Our target is an NAD-dependent epimerase/dehydratase domain-containing protein from Planctomycetota, and its sequence, which may be one domain of the protein, reads: MAAFCCIKSNDKKGHIMKIAVTGLTGFLGYYLAKRFFEKGIQILALVRNTTNLLHLQDFQKNITYVQGNLDDKETLKKFVYGADIVVHMAYERNGASFHEAGNKDIKRFVETNLLGSIELLDAAKCEGVKQCIFISSCAVYGFIYSHIRLDELHPLLPDSNYGAYKASVEAFCHSYFLSKHFGITIFRPVGIYGLAPHLAHSAWYNIVKDIKHGRDVEVSGGGKIVYVEDVVRAIELAAGNKDASGKIYNLMDMYIDNMNVAQIAREICGSRSIISGTPKKSIHTIDNTQSKELGVSYPGIEGVKRYIRELALRI
The binder we start from is a 64-residue minibinder: MKFKIEVKMDEKKSSKSTNMIQIKVLQQVAQILLYAGMSPEEAYEIVEKLKPFVNFTEVKIEKI

Predicted structure:
Amino acid sequence: MAAFCCIKSNDKKGHIMKIAVTGLTGFLGYYLAKRFFEKGIQILALVRNTTNLLHLQDFQKNITYVQGNLDDKETLKKFVYGADIVVHMAYERNGASFHEAGNKDIKRFVETNLLGSIELLDAAKCEGVKQCIFISSCAVYGFIYSHIRLDELHPLLPDSNYGAYKASVEAFCHSYFLSKHFGITIFRPVGIYGLAPHLAHSAWYNIVKDIKHGRDVEVSGGGKIVYVEDVVRAIELAAGNKDASGKIYNLMDMYIDNMNVAQIAREICGSRSIISGTPKKSIHTIDNTQSKELGVSYPGIEGVKRYIRELALRI
Amino acid sequence: MKFKIEVKMDEKKSSKSTNMIQIKVLQQVAQILLYAGMSPEEAYEIVEKLKPFVNFTEVKIEKI
């Protein structure tokens, strides 16, 4: 049991494990690169151009970069050639998000990201890749029925184009799994927290900074959270794991109110900051039973405390 | 707001069971896009671009 979910740099036949990754330059991608470097795993990374790769340089001996876009079918074939597994995390942010008002960028955003993801699935299937791991989102759920459990069987009623695009890619993942016998694993993380390569982009950075410097804060809201290294652990557990084929996993640790974050930061920093604002309670809990069965361990509040301590030390 | 999504498959290119799966997937994708706020015309245009990956001949999206 203990070793069957472990990624290895070599198998018994001398084959070197290769994992093709989109989105390696992002926040989650940084932690995936770090983990695979520690494990000696080789990465094929699709990058849009040779723009700023400096944050990955400590891991670069394990990374082969392939320059291209998701809309270039020939580049996708090269990118996945010889890969055992694809991990797909990327999407284009070209002003096509729902949050950008006033034009047809919404259609282009969905069109670009959905079609690009399907092109990648198709290239991976055609080139003999054994498994595609798609990083989706809990945004796929959207509206939540109060009378049914919010597990992976809950209906998908996305209320944003981001959620709609992710849910649509999932539908095609199911098509490839069921009708083309392609190994597919889907992860639906909640808000992923952790230290970003650029520190100011880290979760709760401004709250912790203000508290550490003795400033009063007014905070509101909260969110469902999961630690970035636990998401990476989930990917590691699913990679090469036949029991994860055809499966969907919520990645959810806990809900946290931003007032609690500020209170934790104040205690850690020994600050006299006054904390005010509007607490927010979670309305719905996302079921994480399947990801725990996969082997993911969620540290809860102690993980948040460790993270805030580390963040505060670096500010 | 509810929509009817009708899909006609190219029956010569794939098995009956594959066609049933792909009809459901196309219907699901169209429904997701419409629920998220796309117009029927916009959703139709996106679905039409899926032809290289699915063996359908026609899609109709009608408000119910």
């Amino acid at each position: 049991m203990a070793a069957f979910c472990c990624i290895k740099s070599n198998d018994k036949k001398g084959h070197i494990m290769k994992i093709a990754v989109t989105g390696l330059t992002g926040f989650l991608g940084y932690y995936l690169a770090k983990r695979f470097f520690e494990k000696g795993i080789q990465i094929l990374a699709l990058v849009r151009n040779t723009t700023n790769l400096l944050h990955l340089q400590d891991f670069q001996k394990n990374i082969t970069y392939v320059q291209g876009n998701l809309d270039d079918k020939e580049t996708l074939k090269k990118f996945v050639y010889g890969a055992d597994i694809v991990v797909h995390m990327a999407y284009e942010r070209n002003g096509a998000s729902f949050h950008e008002a006033g034009n047809k960028d919404i259609k282009r955003f969905v069109e670009t990201n959905l079609l690009g993801s399907i092109e990648l699935l198709d290239a991976a299937k055609c080139e003999g890749v054994k498994q595609c791991i798609f990083i989706s989102s809990c945004a796929v759920y959207g509206f939540i029925y109060s009378h049914i459990r919010l597990d992976e069987l809950h209906p998908l009623l996305p209320d944003s184009n981001y959620g709609a695009y992710k849910a649509s890619v999932e539908a095609f993942c199911h098509s490839y799994f069921l009708s083309k016998h392609f190994g597919i694993t889907i992860f639906r993380p909640v808000g992923i927290y952790g230290l970003a390569p650029h520190l100011a982009h880290s979760a709760w950075y401004n709250i912790v900074k203000d508290i550490k410097h003795g400033r009063d804060v007014e905070v509101s809201g909260g969110g469902k959270i999961v630690y970035v290294e636990d998401v990476v652990r989930a990917i590691e557990l699913a990679a090469g794991n036949k029991d994860a084929s055809g499966k969907i996993y919520n990645l959810m640790d806990m809900y946290i109110d931003n007032m609690n974050v500020a209170q934790i930061a104040r205690e850690i920093c020994g600050s006299r900051s006054i904390i005010s604002g509007t607490p927010k309670k979670s309305i719905h809990t996302i079921d994480n039973t399947q990801s725990k069965e996969l082997g993911v361990s969620y540290p809860g509040i102690e993980g948040v405390k460790r993270y805030i301590r580390e963040l505060a030390l670096r500010i | 707001m509810k929509f009817k999504i009708e899909v006609k498959m190219d029956e010569k290119k794939s098995s009956k069971s594959t066609n049933m799966i792909q009809i459901k997937v196309l219907q699901q994708v169209a429904q997701i896009l419409l629920y998220a706020g796309m117009s029927p015309e916009e959703a139709y245009e996106i679905v039409e671009k899926l032809k290289p990956f699915v063996n359908f001949t026609e899609v109709k999206i009608e408000k119910i």
Nobody has made or tested any of these binders; the structures, and every effect on binding, are computed predictions.

The first candidate carries Met38Val, in the loop between the binder's two interface helices. In the parent, which for now is the starting design, Met38 lies against the target's Val110, on a helix. Shortening that side chain makes the candidate rank worse, so the starting design remains the parent. Val38 no longer reaches Val110 and only grazes the target's Asn161. Both residues are nonpolar, so the likely problem is reach: valine is simply shorter than methionine.

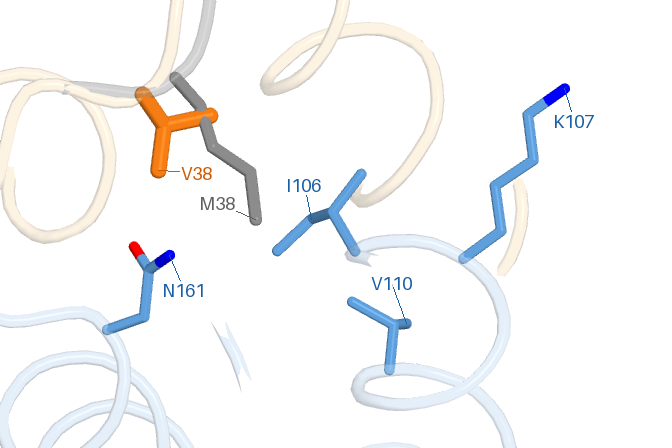
Close-up of Met38Val, with the target's Ile106, Lys107, Val110 and Asn161 drawn. The close-ups each come from a single predicted structure, whose polar contacts are dashed; the description keeps to bonds found in a majority of the models.

Next come two mutations together on the binder's first helix, Gln22Arg/Leu33Asp. In the parent, Gln22 makes only slight contact with the target's Ser175 and Ser179, while Leu33 sits against Val110, the same valine that Met38 touches. This candidate scores far below the parent, which stays in place. The model gives no reliable placement for either new side chain, so there are no new contacts to read. A plausible inference is that a charged aspartate is a poor replacement for leucine beside a nonpolar valine. Still, the two mutations came together, and the arginine may share the blame.

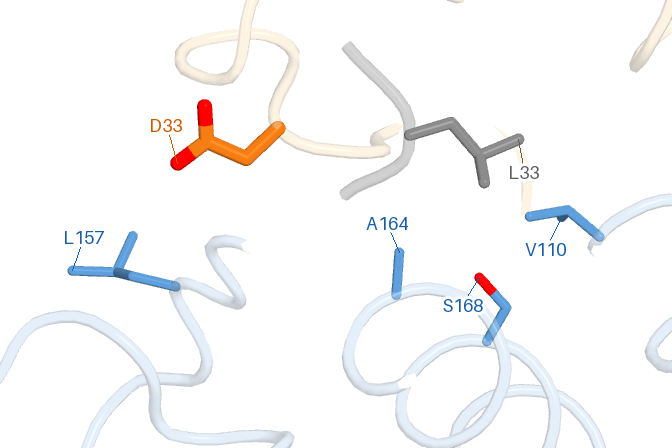
Close-up of Leu33Asp, laid onto the earlier design's pose, with the target's Val110, Leu157, Ala164 and Ser168 drawn.

Position 33 comes up again, now with an aromatic residue, in Leu33Phe/Tyr35Val. We know Leu33 touches Val110. Tyr35, near the end of the same helix, covers the target's Leu157 and Pro158. With both changed, predicted affinity falls, and the parent is kept. Phe33 actually touches more of the target than leucine did: Val110, Leu114, Ala164 and Ser168. Val35, however, only brushes Pro158, and contacts disappear elsewhere, from Met38 to Val110 and from Glu45 and Ile46 to Lys107. Perhaps the bulkier phenylalanine and the smaller valine together disturb the fit, but this pair can't tell us which matters more.

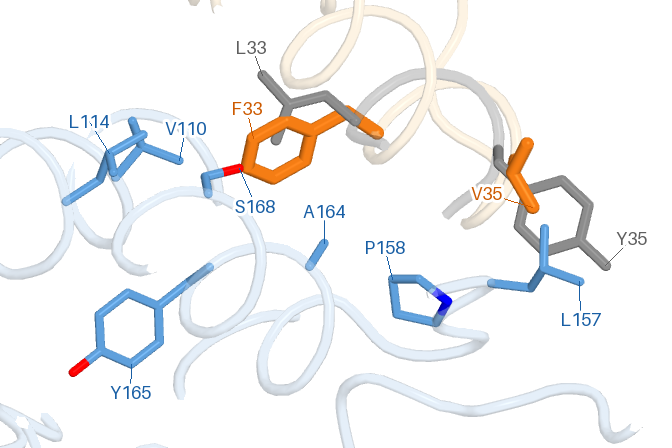
Close-up of Leu33Phe/Tyr35Val, with the target's Val110, Leu114, Leu157, Pro158, Ala164, Tyr165 and Ser168 drawn.

Now a mutation away from the interface: Lys12Ser, in a binder loop. Lys12 has no lasting contact with the target, so what goes is a positive charge and a long side chain that weren't holding on to anything. The candidate ranks level with the parent, and the parent is retained. Ser12 makes no lasting contact either, which probably accounts for the flat result.

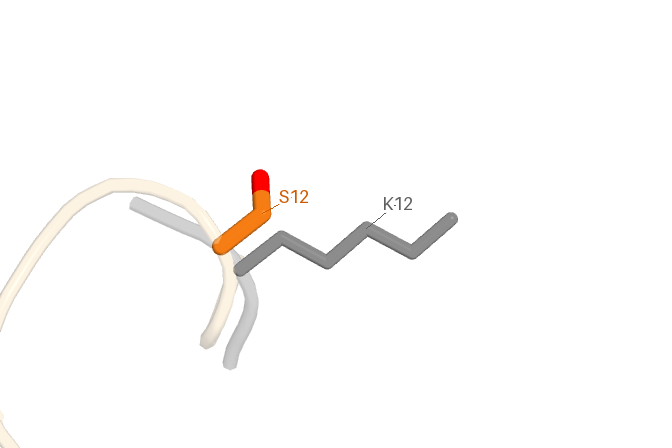
Close-up of Lys12Ser, where no target residue is close enough to be drawn.

We move to the binder's second helix for Ile46Ala. Ile46 lies against the target's Lys107 and Val110, giving the valine a nonpolar partner and covering part of the lysine. Cut back to alanine, the candidate scores far below the parent, which again stays. There is no dependable modelled position for Ala46, so we can't trace replacement contacts. The likely reason is lost nonpolar surface, since alanine is much smaller than isoleucine.

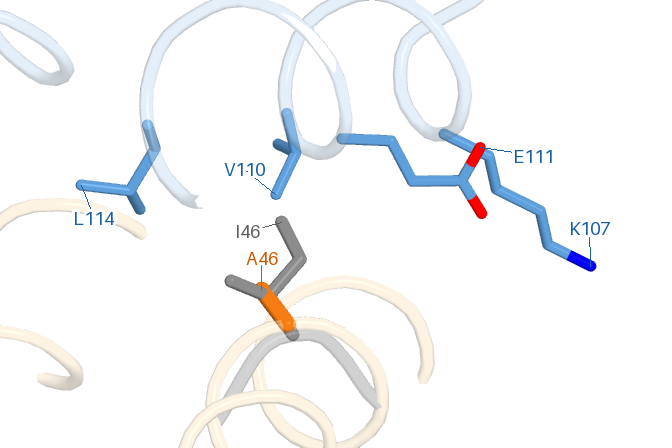
Close-up of Ile46Ala, with the target's Lys107, Val110, Glu111 and Leu114 drawn.

One turn further along that helix we meet Leu50Met. Leu50 rests on a single target residue, Phe172. The swap keeps the side chain nonpolar but makes it longer and unbranched. Predicted affinity rises, and this candidate becomes the new parent. Met50 keeps Phe172 and adds Leu114, Leu115 and Ile118, all on a target helix. The longer, flexible side chain probably covers more of this greasy patch than leucine could.

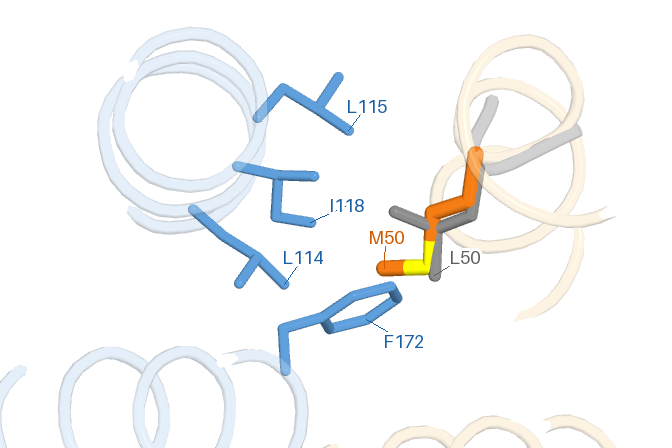
Close-up of Leu50Met, with the target's Leu114, Leu115, Ile118 and Phe172 drawn.

With Met50 in place, consider Val54Phe, in the loop after the second helix. Val54 also touches Phe172, so the mutation sets one aromatic ring against another. The candidate ranks far worse than the parent, which is unchanged. On paper this is puzzling: Phe54 still touches Phe172, and the binder's Leu26 even gains contact with it. The contacts don't explain the drop. At most, we can suspect that the much larger side chain is hard to fit there.

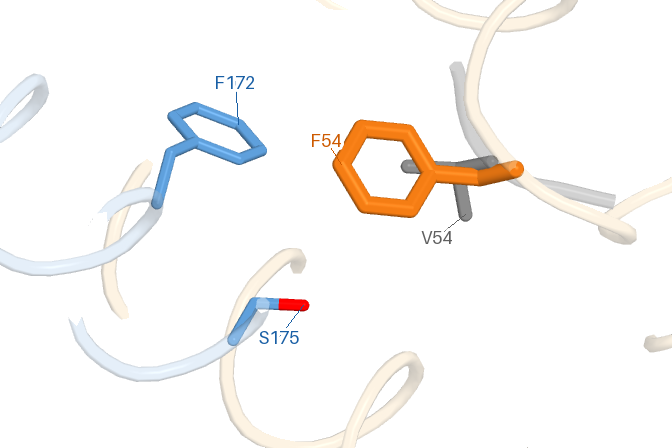
Close-up of Val54Phe, with the target's Phe172 and Ser175 drawn.

At the start of the first helix, the next candidate has Thr18Glu. Thr18 sits against the target's Ser179, and the mutation trades a small polar residue for a longer, negatively charged one. The score is about the same as the parent's, so the parent carries on. Glu18 now makes only a glancing contact with Ser179, and Leu33 loses its contact with Val110. The charge has no clear partner in this model, which may be why it brings no predicted gain.

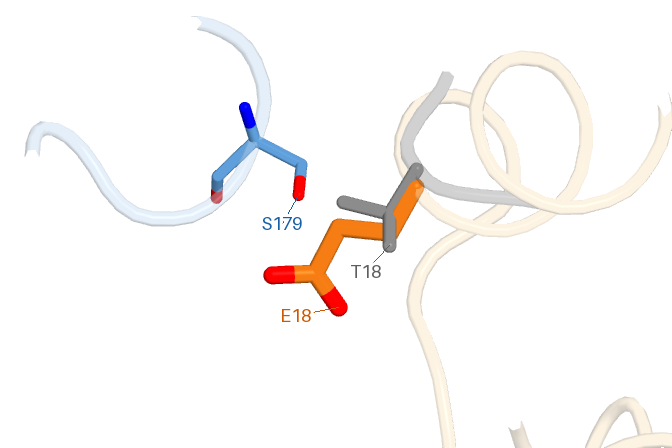
Close-up of Thr18Glu, with the target's Ser179 drawn.

Another pair follows, at the far end of that helix and just beyond it: Tyr35Leu/Gly37Tyr. Tyr35 covers the target's Leu157 and Pro158, while Gly37, in the loop, has no lasting contact. The mutations remove one tyrosine and add another two positions along. Predicted affinity falls a long way, and the parent stands. Leu35 holds no steady contact with the target, and neither does Tyr37, so the new tyrosine doesn't replace the old one. Losing the aromatic contact at 35 is a reasonable suspect, although replacing the small, flexible glycine could also do harm.

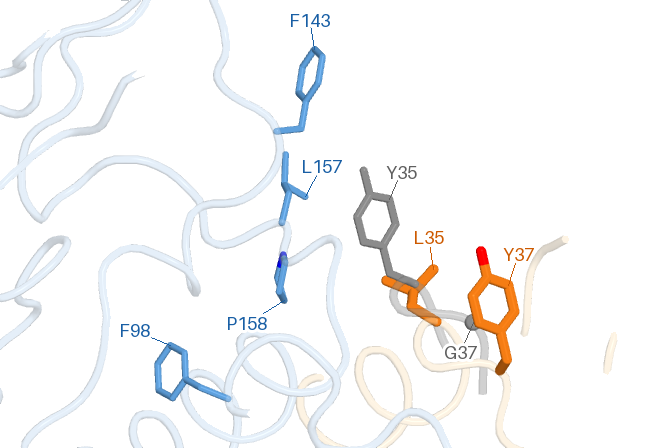
Close-up of Tyr35Leu/Gly37Tyr, with the target's Phe98, Phe143, Leu157 and Pro158 drawn.

Back at position 22, this time on its own, we have Gln22Trp. In the current parent, Gln22 lightly touches the target's Ser175, Ser179 and Lys180. Tryptophan offers a far larger aromatic surface. The candidate ranks below the parent, so it is set aside. Yet its contacts look richer: Trp22 reaches Phe172, Ser175, Tyr176 and Lys180, and forms a hydrogen bond with Ser179. Thr18, meanwhile, loses Ser179. The added contacts clearly don't predict the score here; one possible cost is the sheer bulk of tryptophan.

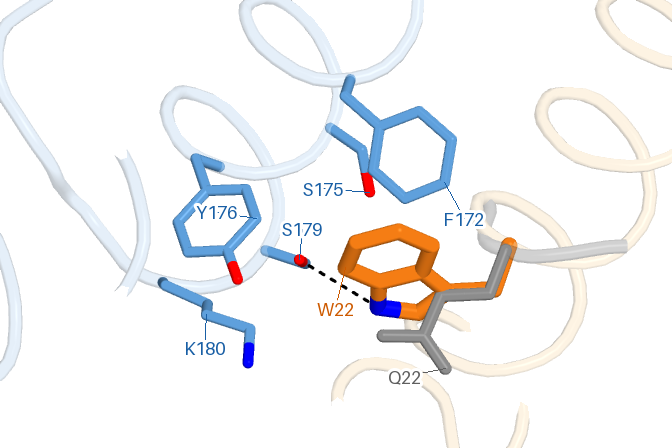
Close-up of Gln22Trp, with the target's Phe172, Ser175, Tyr176, Ser179 and Lys180 drawn.

Position 46 returns with Ile46Tyr. In this parent, Ile46 touches the target's Lys107, Val110 and Glu111. Where alanine took bulk away, tyrosine adds a ring and a polar hydroxyl. This candidate scores far below the parent, which holds its place. Once more the model offers no trustworthy position for the new side chain. With alanine also far worse, a sensible inference is that this spot needs a nonpolar side chain of middling size.

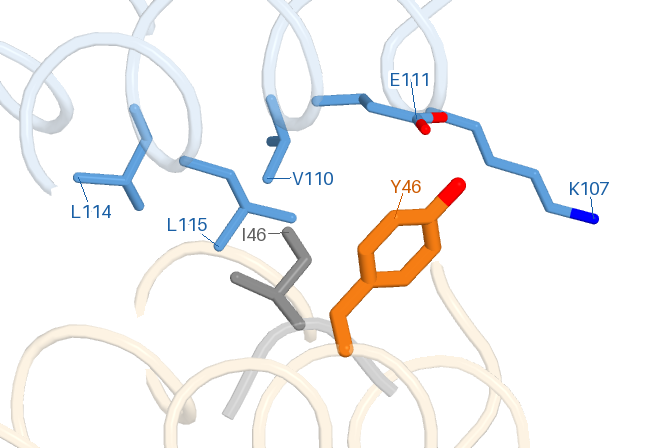
Close-up of Ile46Tyr, with the target's Lys107, Val110, Glu111, Leu114 and Leu115 drawn.

The next candidate combines Leu26Val on the first helix with Glu42Leu on the second. Leu26 only skims the target's Phe172; Glu42 lies against Lys107, a negative residue beside a positive one. The pair leaves predicted affinity about where it was, and the parent is kept. Val26 has no steady contact, while Leu42 touches Ile106 and Lys107. Elsewhere, Leu33 loses Val110, Met50 loses Leu114 and Ile118, and the binder's Lys49 now sits near Lys107, positive beside positive. Leucine's nonpolar contacts may offset some of these losses, but the separate effects remain unknown.

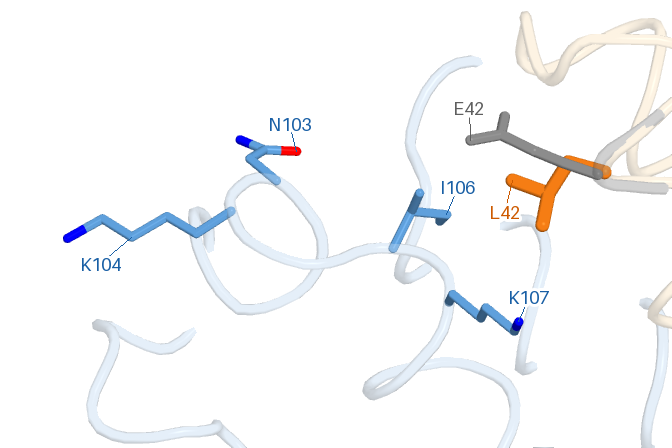
Close-up of Glu42Leu, with the target's Asn103, Lys104, Ile106 and Lys107 drawn.

Thr18Glu now reappears with a partner, as Thr18Glu/Val25Ala. Thr18 touches Ser179, and Val25, two turns further along the helix, sits against Ala171, Phe172 and Ser175. Together the mutations rank better than the parent, and the pair is carried forward. Glu18 keeps hold of Ser179 this time. Ala25 only lightly touches its three old neighbors, but Ile21 gains Ser175, while Leu33 loses Val110. Since Thr18Glu alone was neutral in this same parent, the gain depends on adding Val25Ala. Perhaps the smaller alanine allows a closer fit, though its effect without Glu18 is untested.

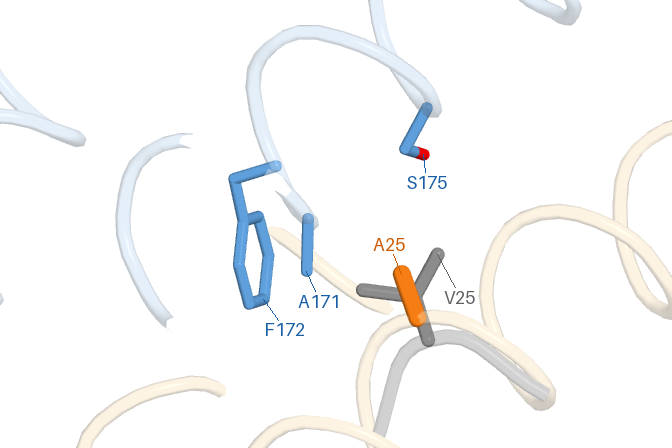
Close-up of Val25Ala, with the target's Ala171, Phe172 and Ser175 drawn.

In that new parent, the mutation is Gln22His. Gln22 still makes only slight contact with Ser175, Ser179 and Lys180. Histidine brings an aromatic ring that is polar and much smaller than tryptophan's. The candidate scores above its parent and takes over. His22 forms a hydrogen bond with Ser175 and also lies against Tyr176. Around it, Glu18 gains a hydrogen bond with His181, Ala25 settles on Phe172, and Leu33 regains Val110; Ile21 loses Ser179 and Met50 loses Ile118. A compact ring that can also hydrogen-bond probably suits this partly polar patch.

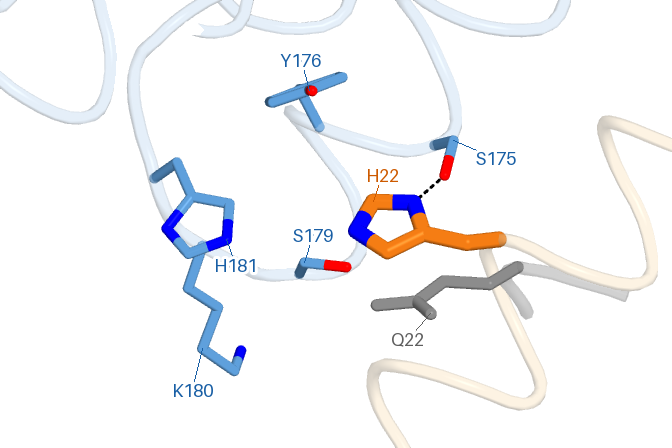
Close-up of Gln22His, with the target's Ser175, Tyr176, Ser179, Lys180 and His181 drawn.

That candidate is the best overall. It carries Thr18Glu, Gln22His, Val25Ala and Leu50Met, and it ranks far better than the starting design, by prediction: MKFKIEVKMDEKKSSKSENMIHIKALQQVAQILLYAGMSPEEAYEIVEKMKPFVNFTEVKIEKI

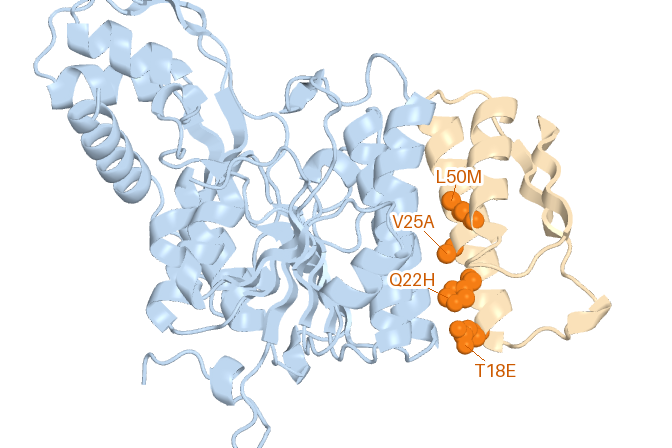
The whole final complex, with the target in pale blue, the binder in pale orange, and the side chains that differ from the start shown as orange spheres.

So what does this target want from a binder? The predictions favor two helices that offer nonpolar side chains to the target's own helices, with charges placed around them. At the center, position 46 wants isoleucine, since both alanine and tyrosine fare far worse. Position 50 favors methionine over leucine, and position 38 favors methionine over valine. At 54, keep valine and avoid phenylalanine. Leucine at 33 and tyrosine at 35 look worth keeping, but their replacements were tried only in pairs, so that advice is softer.

Along the first helix, position 22 favors histidine over glutamine and tryptophan, while alanine at 25 helps alongside glutamate at 18. In the final model, Glu18 pairs with the target's Lys125, Glu45 with Lys107, and Lys49 with Glu111. These opposite charges make sense, although positions 45 and 49 were never varied. Above all, don't judge a mutation by how much it touches: phenylalanine at 33 and tryptophan at 22 both came with more contacts at their own positions, and both candidates ranked worse.